# A nanobody against a Propioniciclava MGMT family protein

The starting design is a 116-residue nanobody that lies against a largely helical surface of an MGMT family protein from Propioniciclava. All structures and binding effects described here are computed, and none has been tested experimentally.

Target: MPPEHADAIARVLLAVSVIPAGRVATYGDIGRVAGVGPRQVGAVLRDHDEREQGASVPWWRVLSASGTSPVLDAARPFWDAEGITVDASGRGCRLRAYRADPHQLAADYAAALTAGAAGPDGRGVTLS

Starting nanobody: QVQLVESGGGLVRTGGSLRLSCAASGSLSGLVITKWYRQAPGLQREWIATIISSRFKRYASSVEGRFTGSRENEETVYLYLNNLEPEDTAVYYCEVFDLLRQKSYWGQGTQVTVSS

Co-folded model of the target and the binder:
Amino acid sequence: MPPEHADAIARVLLAVSVIPAGRVATYGDIGRVAGVGPRQVGAVLRDHDEREQGASVPWWRVLSASGTSPVLDAARPFWDAEGITVDASGRGCRLRAYRADPHQLAADYAAALTAGAAGPDGRGVTLS
Amino acid sequence: QVQLVESGGGLVRTGGSLRLSCAASGSLSGLVITKWYRQAPGLQREWIATIISSRFKRYASSVEGRFTGSRENEETVYLYLNNLEPEDTAVYYCEVFDLLRQKSYWGQGTQVTVSS
Repeated sequence: MPPEHADAIARVLLAVSVIPAGRVATYGDIGRVAGVGPRQVGAVLRDHDEREQGASVPWWRVLSASGTSPVLDAARPFWDAEGITVDASGRGCRLRAYRADPHQLAADYAAALTAGAAGPDGRGVTLS
Repeated sequence: QVQLVESGGGLVRTGGSLRLSCAASGSLSGLVITKWYRQAPGLQREWIATIISSRFKRYASSVEGRFTGSRENEETVYLYLNNLEPEDTAVYYCEVFDLLRQKSYWGQGTQVTVSS
């Protein structure tokens, strides 16, 4: 895998990882944060889908610009746990209700790249 | 289970150099972000470097130009400390965040002491 491709994958996965539980982001939202196009975000998430091996990367929080998910059936249990309600279309959720603030998302991404924290005894720090 | 070990610390004179290593025991996913921090006694832990790949590296302004990170392989990252000053005296820690597992691993730290 070429080094520049691995960089894009890591940046996309990090950006997805900082979407708060109970919130969603569009492929375009993630693309702007990670510095890639929305099609590349989609490709990264499809290629690194952990659905069969458990839900490590929160892929269920990323939707189309219309608020739809092509994998809604797989996303439903995670949405139920996080309080994201399927809309009347049955294909997604209302973005106006659940979309993470793009400015806060960019700030959280930047913070995830750089951090100051109290003492090293906080082992096992997890991004939420 | 993955465990991290920092090494390469020690006592050096002002202007000296050290190479720190952050080595993982066990298997990581291959998609990781490695960060370096330091903590002097009585101070807050300070972020100093983030290494994703050979092309994506970021440094705190306090060390930029003097410290350089490099990835040796999936399990090992180095931090080269050059032109050391007494203010660089600290315990240095690495953190590895495994993106696919959504989990951070920390080492125990390695002491760097810079004498006048």

Numbering is sequential along each chain and follows no antibody scheme. Binder residues L31 and I33 in CDR1 and L99 in CDR3 cover a hydrophobic patch formed by target I9, A10, L13 and L14. CDR2 reaches target D7, R11 and L113, while framework W47 rests on target T114 and A115.

## L31→F + L100→V

Binder L31 touches target I9, while L100 touches target H48 and makes a backbone hydrogen bond to S56. The variant shows reduced predicted binding, so the starting design remains the baseline. No reliable pose emerges to explain the loss.

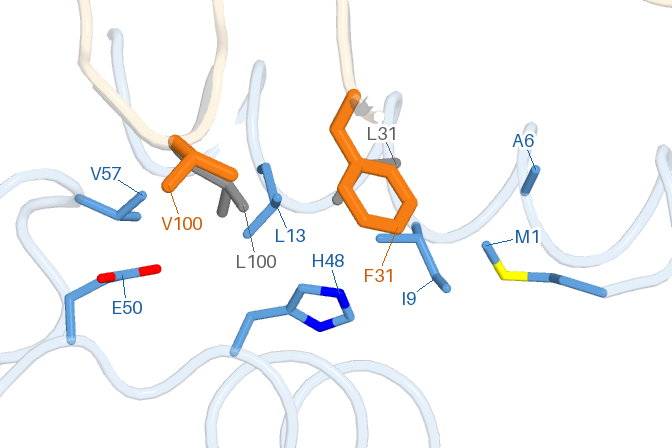
L31→F + L100→V is overlaid on the baseline pose near target I9 and H48, with old side chains gray, new ones orange and target residues blue. Here and below, any dashes link polar atoms that lie close in one sampled model; the discussion ignores those that don't recur across predictions.

## I52→Y + F56→V

In CDR2, I52 grazes target D7, A10 and L113, and F56 lies against target R11 and L113. According to the prediction, this variant binds worse than the baseline. Its placement is uncertain, though crowding by tyrosine or lost aromatic packing could contribute.

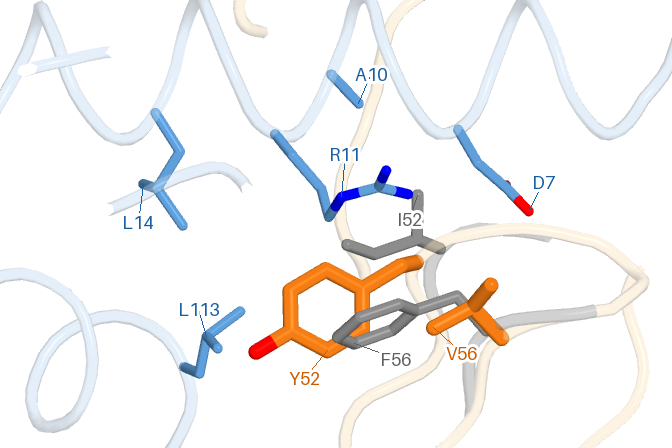
I52→Y + F56→V is overlaid on the baseline pose near target A10, R11 and L113.

## S53→A + R55→S

In CDR2, S53 hydrogen-bonds to target D7 and R55 leans on target E4. The variant probably binds more strongly, as modeled, and becomes the baseline. A53 now packs against target A6 and D7, while S55 bonds to D7 through both backbone and side chain. The pair may offer this aspartate better-placed hydrogen-bond donors.

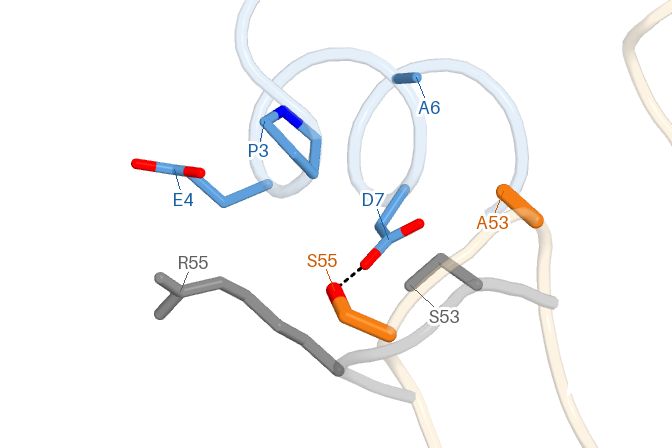
S53→A + R55→S is shown with target E4, A6 and D7.

## S55→R + L100→D

Binder S55 bonds to target D7, and L100 touches target H48. Should both changes be made, recognition is predicted to deteriorate sharply. There is no dependable pose, but losing the serine hydroxyl or putting charge at a packing site could be costly.

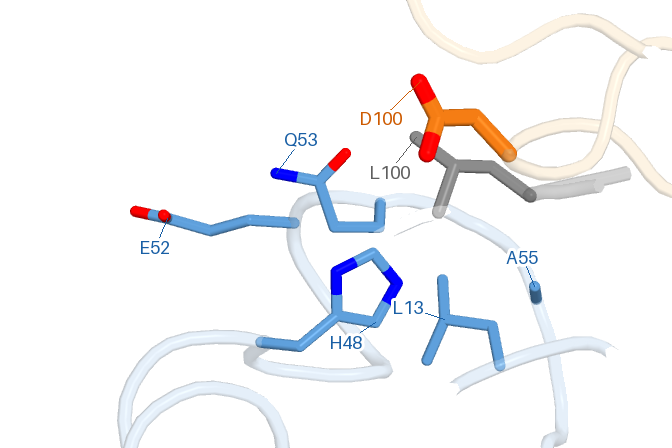
L100→D is shown with target L13, H48 and E52.

## S55→M + L99→I

Binder S55 holds target D7, while L99 covers target A10, L13 and L14. The variant shows greatly reduced computed binding, and its position is unresolved. Methionine lacks the hydroxyl and isoleucine branches closer to the backbone, so either might spoil the fit.

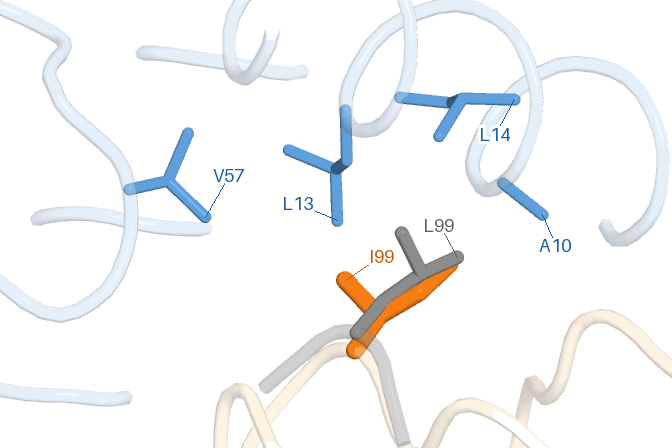
L99→I is overlaid on the baseline pose near target A10, L13 and L14.

## E95→Y

E95, at the base of CDR3, only brushes target G116 and A117. According to the prediction, the variant binds far worse than the baseline. No credible pose results, and the light original contacts do not explain so large a loss.

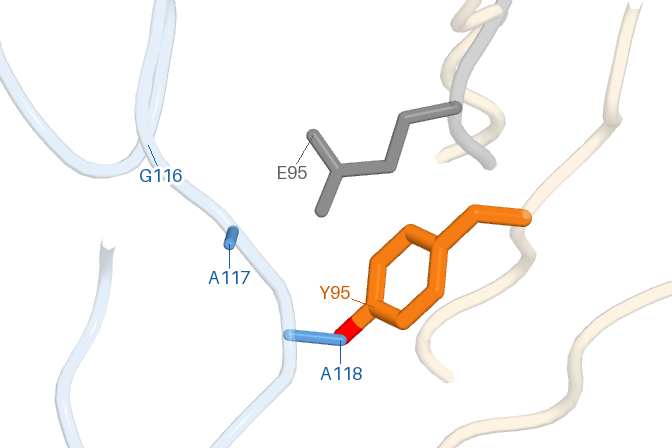
E95→Y is shown with target G116, A117 and A118.

## S54→K

In CDR2, S54 makes a backbone hydrogen bond to target D7. The variant is expected to bind more strongly and becomes the baseline. K54 keeps that bond and adds packing against target P3, although binder R45 loses contact with target P120. The gain plausibly comes from lysine's long hydrocarbon stem meeting the proline ring.

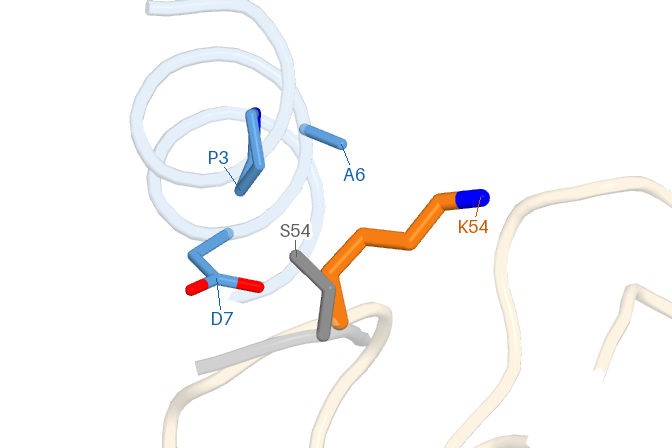
S54→K is shown with target P3, A6 and D7.

## I52→M

Binder I52 now rests on target L113. Should it become methionine, predicted recognition will continue essentially unaltered, so the change is not kept. M52 also reaches target A10 and R11, but binder A53 loses its packing on D7, which may offset the benefit.

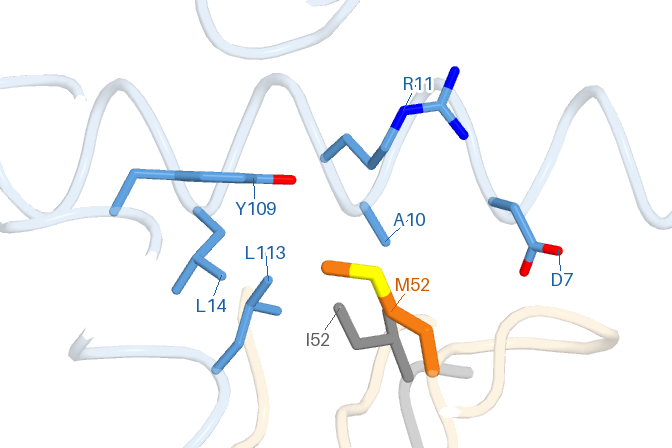
I52→M is shown with target A10, R11 and L113.

## L100→V + R101→S

In CDR3, L100 contacts target H48 and R101 skims target S56. The variant shows greatly reduced predicted binding. V100 only grazes target H48, E52 and S56, and S101 has no consistent partner. Shortening both neighbors may loosen this part of the loop.

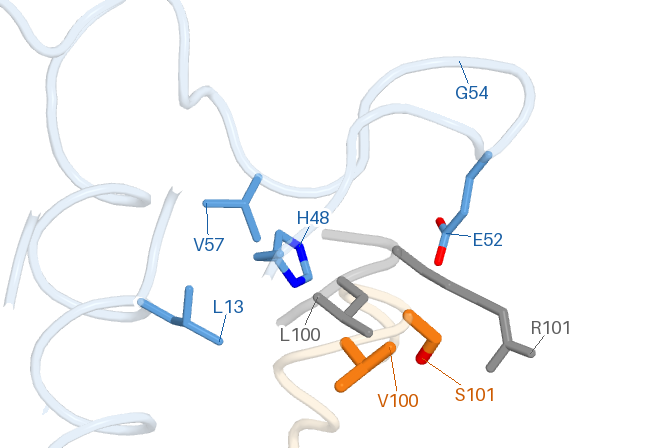
L100→V + R101→S is shown with target H48, E52 and V57.

## I33→Y + S55→L

Binder I33 sits against target L14, and S55 bonds to target D7. According to the prediction, the variant binds far worse than the baseline. Its pose is unreliable, but tyrosine may be too bulky, and leucine's side chain cannot hydrogen-bond to aspartate.

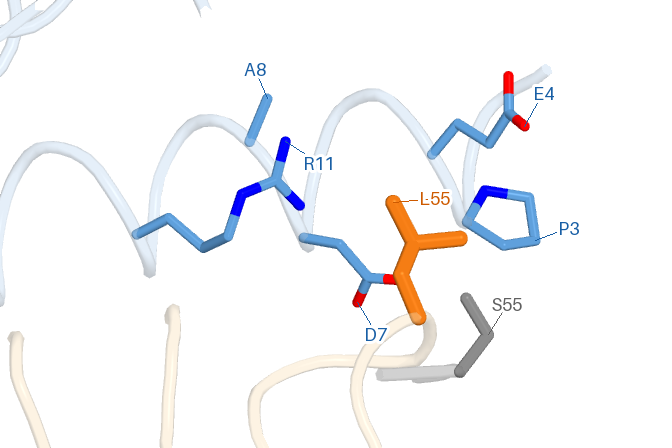
S55→L is overlaid on the baseline pose near target E4, D7 and R11.

## L31→F + I52→M

Binder L31 touches target I9 and H48, and I52 touches target L113. The variant probably binds more strongly, as computed, and both changes enter the baseline.

F31 adds target A6 and L13, M52 adds A10 and R11, and binder L100 gains L13 and E50. Since I52→M alone is about neutral, the broad phenyl ring likely supplies the gain, though it may need the methionine alongside.

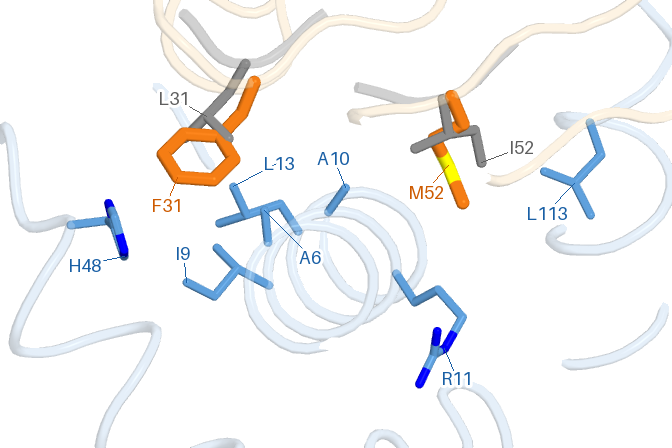
L31→F + I52→M is shown with target A6, I9, A10, L13 and L113.

## F56→W + L99→Y

Binder F56 lies on target L113, and L99 on target A10, L13 and L14. Should both be replaced, recognition is expected to deteriorate greatly. The complex has no trustworthy arrangement, perhaps because one or both sites lack room for a larger side chain.

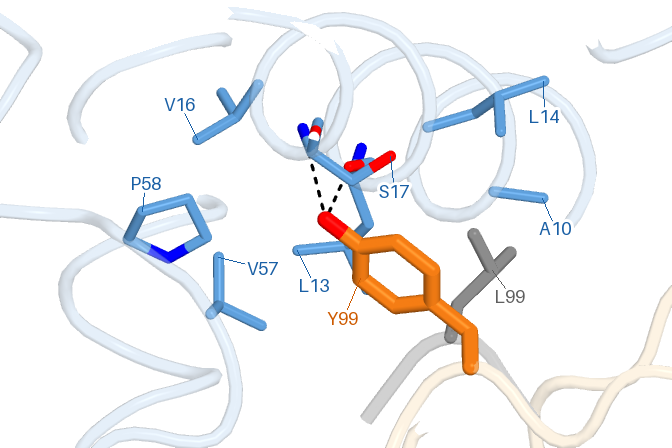
L99→Y is shown with target A10, L13, L14 and S17.

## F56→Y

This change adds a hydroxyl to binder F56, which contacts target L113. The variant shows greatly reduced modeled binding and no well-defined pose. The hydroxyl may clash or be costly to bury in nonpolar surroundings.

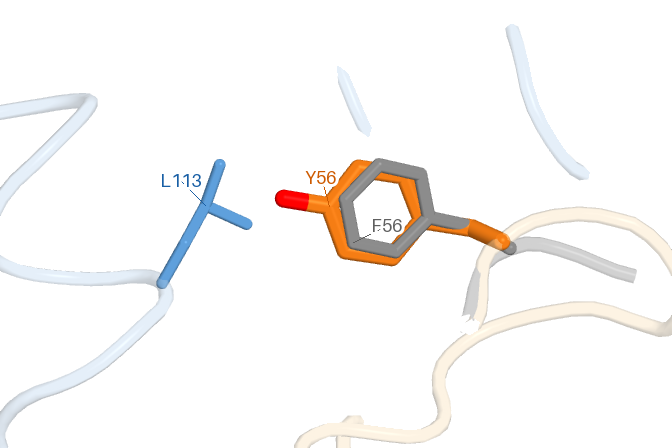
F56→Y is overlaid on the baseline pose beside target L113.

## T50→L + S55→G

In CDR2, T50 hydrogen-bonds to the backbone of target L113, and S55 to target D7. According to the prediction, the variant binds far worse than the baseline. L50 merely packs against L113, G55 keeps only the backbone bond, and binder M52, A53 and L100 lose some packing. Removing the hydroxyls is a likely cause, though their shares cannot be separated.

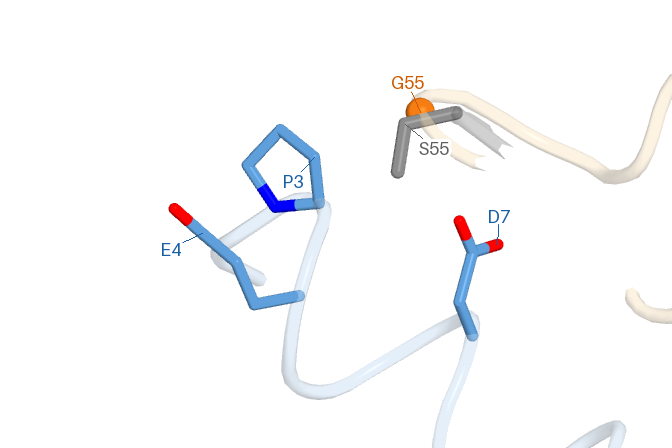
S55→G is shown with target P3, E4 and D7.

## A53→V + L99→V

Binder A53 touches target D7, while L99 spans target A10, L13 and L14. The variant is predicted to bind much less strongly. V53 still meets D7, but V99 only brushes target S17. The pose shifts, drawing binder F31 off target I9 and H48, and K54 off P3. Valine at 99 may be too short to seat the loop.

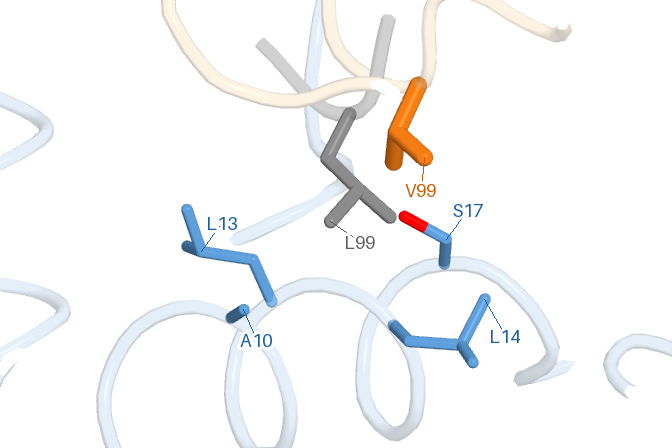
L99→V is shown with target A10, L13, L14 and S17.

## V32→T + L100→V

V32 in CDR1 has no persistent target contact, while L100 touches target L13, H48 and E50. Should both changes be made, predicted recognition will improve, so the pair is carried forward.

T32 still has no steady partner, V100 retains only E50, and binder M52 loses target R11. These contacts do not explain the gain. L100→V also appears in two earlier losing variants, so its value may depend on the accompanying residues.

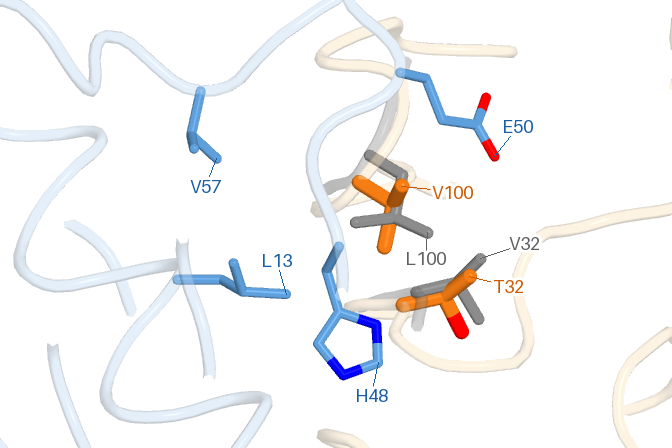
V32→T + L100→V is shown with target L13, H48 and E50.

## I33→V + S55→F

Binder I33 contacts target L14, and S55 bonds to target D7. The variant shows greatly reduced predicted binding and cannot be placed reliably. Shorter reach toward L14, or a bulky ring in place of the hydroxyl, could account for this.

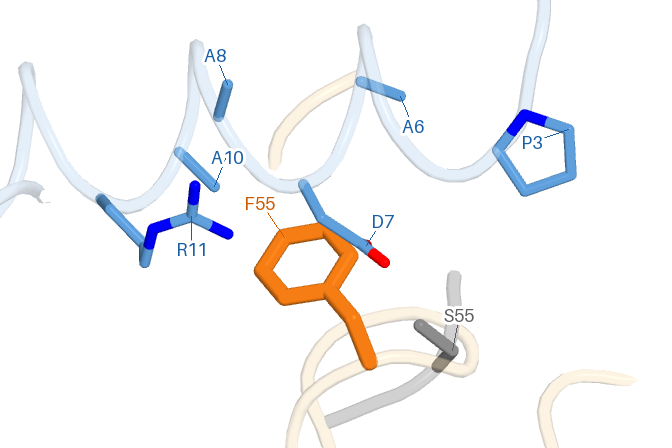
S55→F is overlaid on the baseline pose near target D7, A10 and R11.

## What the target wants from a binder

The best design carries L31→F + V32→T + I52→M + S53→A + S54→K + R55→S + L100→V. It is predicted to bind far better than the starting design, with a confidently modeled interface.

Final nanobody: QVQLVESGGGLVRTGGSLRLSCAASGSLSGFTITKWYRQAPGLQREWIATIMAKSFKRYASSVEGRFTGSRENEETVYLYLNNLEPEDTAVYYCEVFDLVRQKSYWGQGTQVTVSS

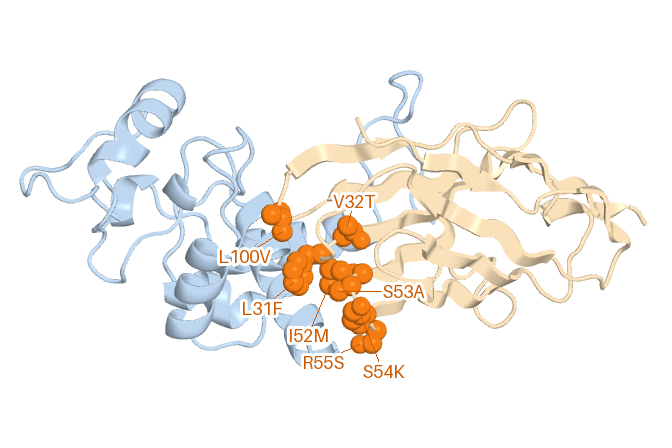
The final complex is shown with the target pale blue, the binder pale orange and side chains that differ from the start as orange spheres.

The predictions favor well-fitted nonpolar side chains over the target surface formed by A6, I9, A10, L13, L14 and L113. The binder supplies phenyl rings at 31 and 56, isoleucine at 33, flexible methionine at 52 and leucine at 99.

They also favor hydrogen bonds around this core. Target D7 accepts them from binder S55 and the backbone of K54, with small A53 beside it and the lysine packed against target P3 and A6. Binder K35 and T50 bond to the target backbone at A112 and L113, Q102 bonds to target S17, and framework R45 forms a salt bridge with target D121.

The clearest changes to avoid are tyrosine at binder positions 56 and 95, each strongly disfavored on its own. Every variant that replaces S55, L99, I33 or T50 also fares far worse in prediction, although each includes a second change, so the case for keeping any one of them is less direct.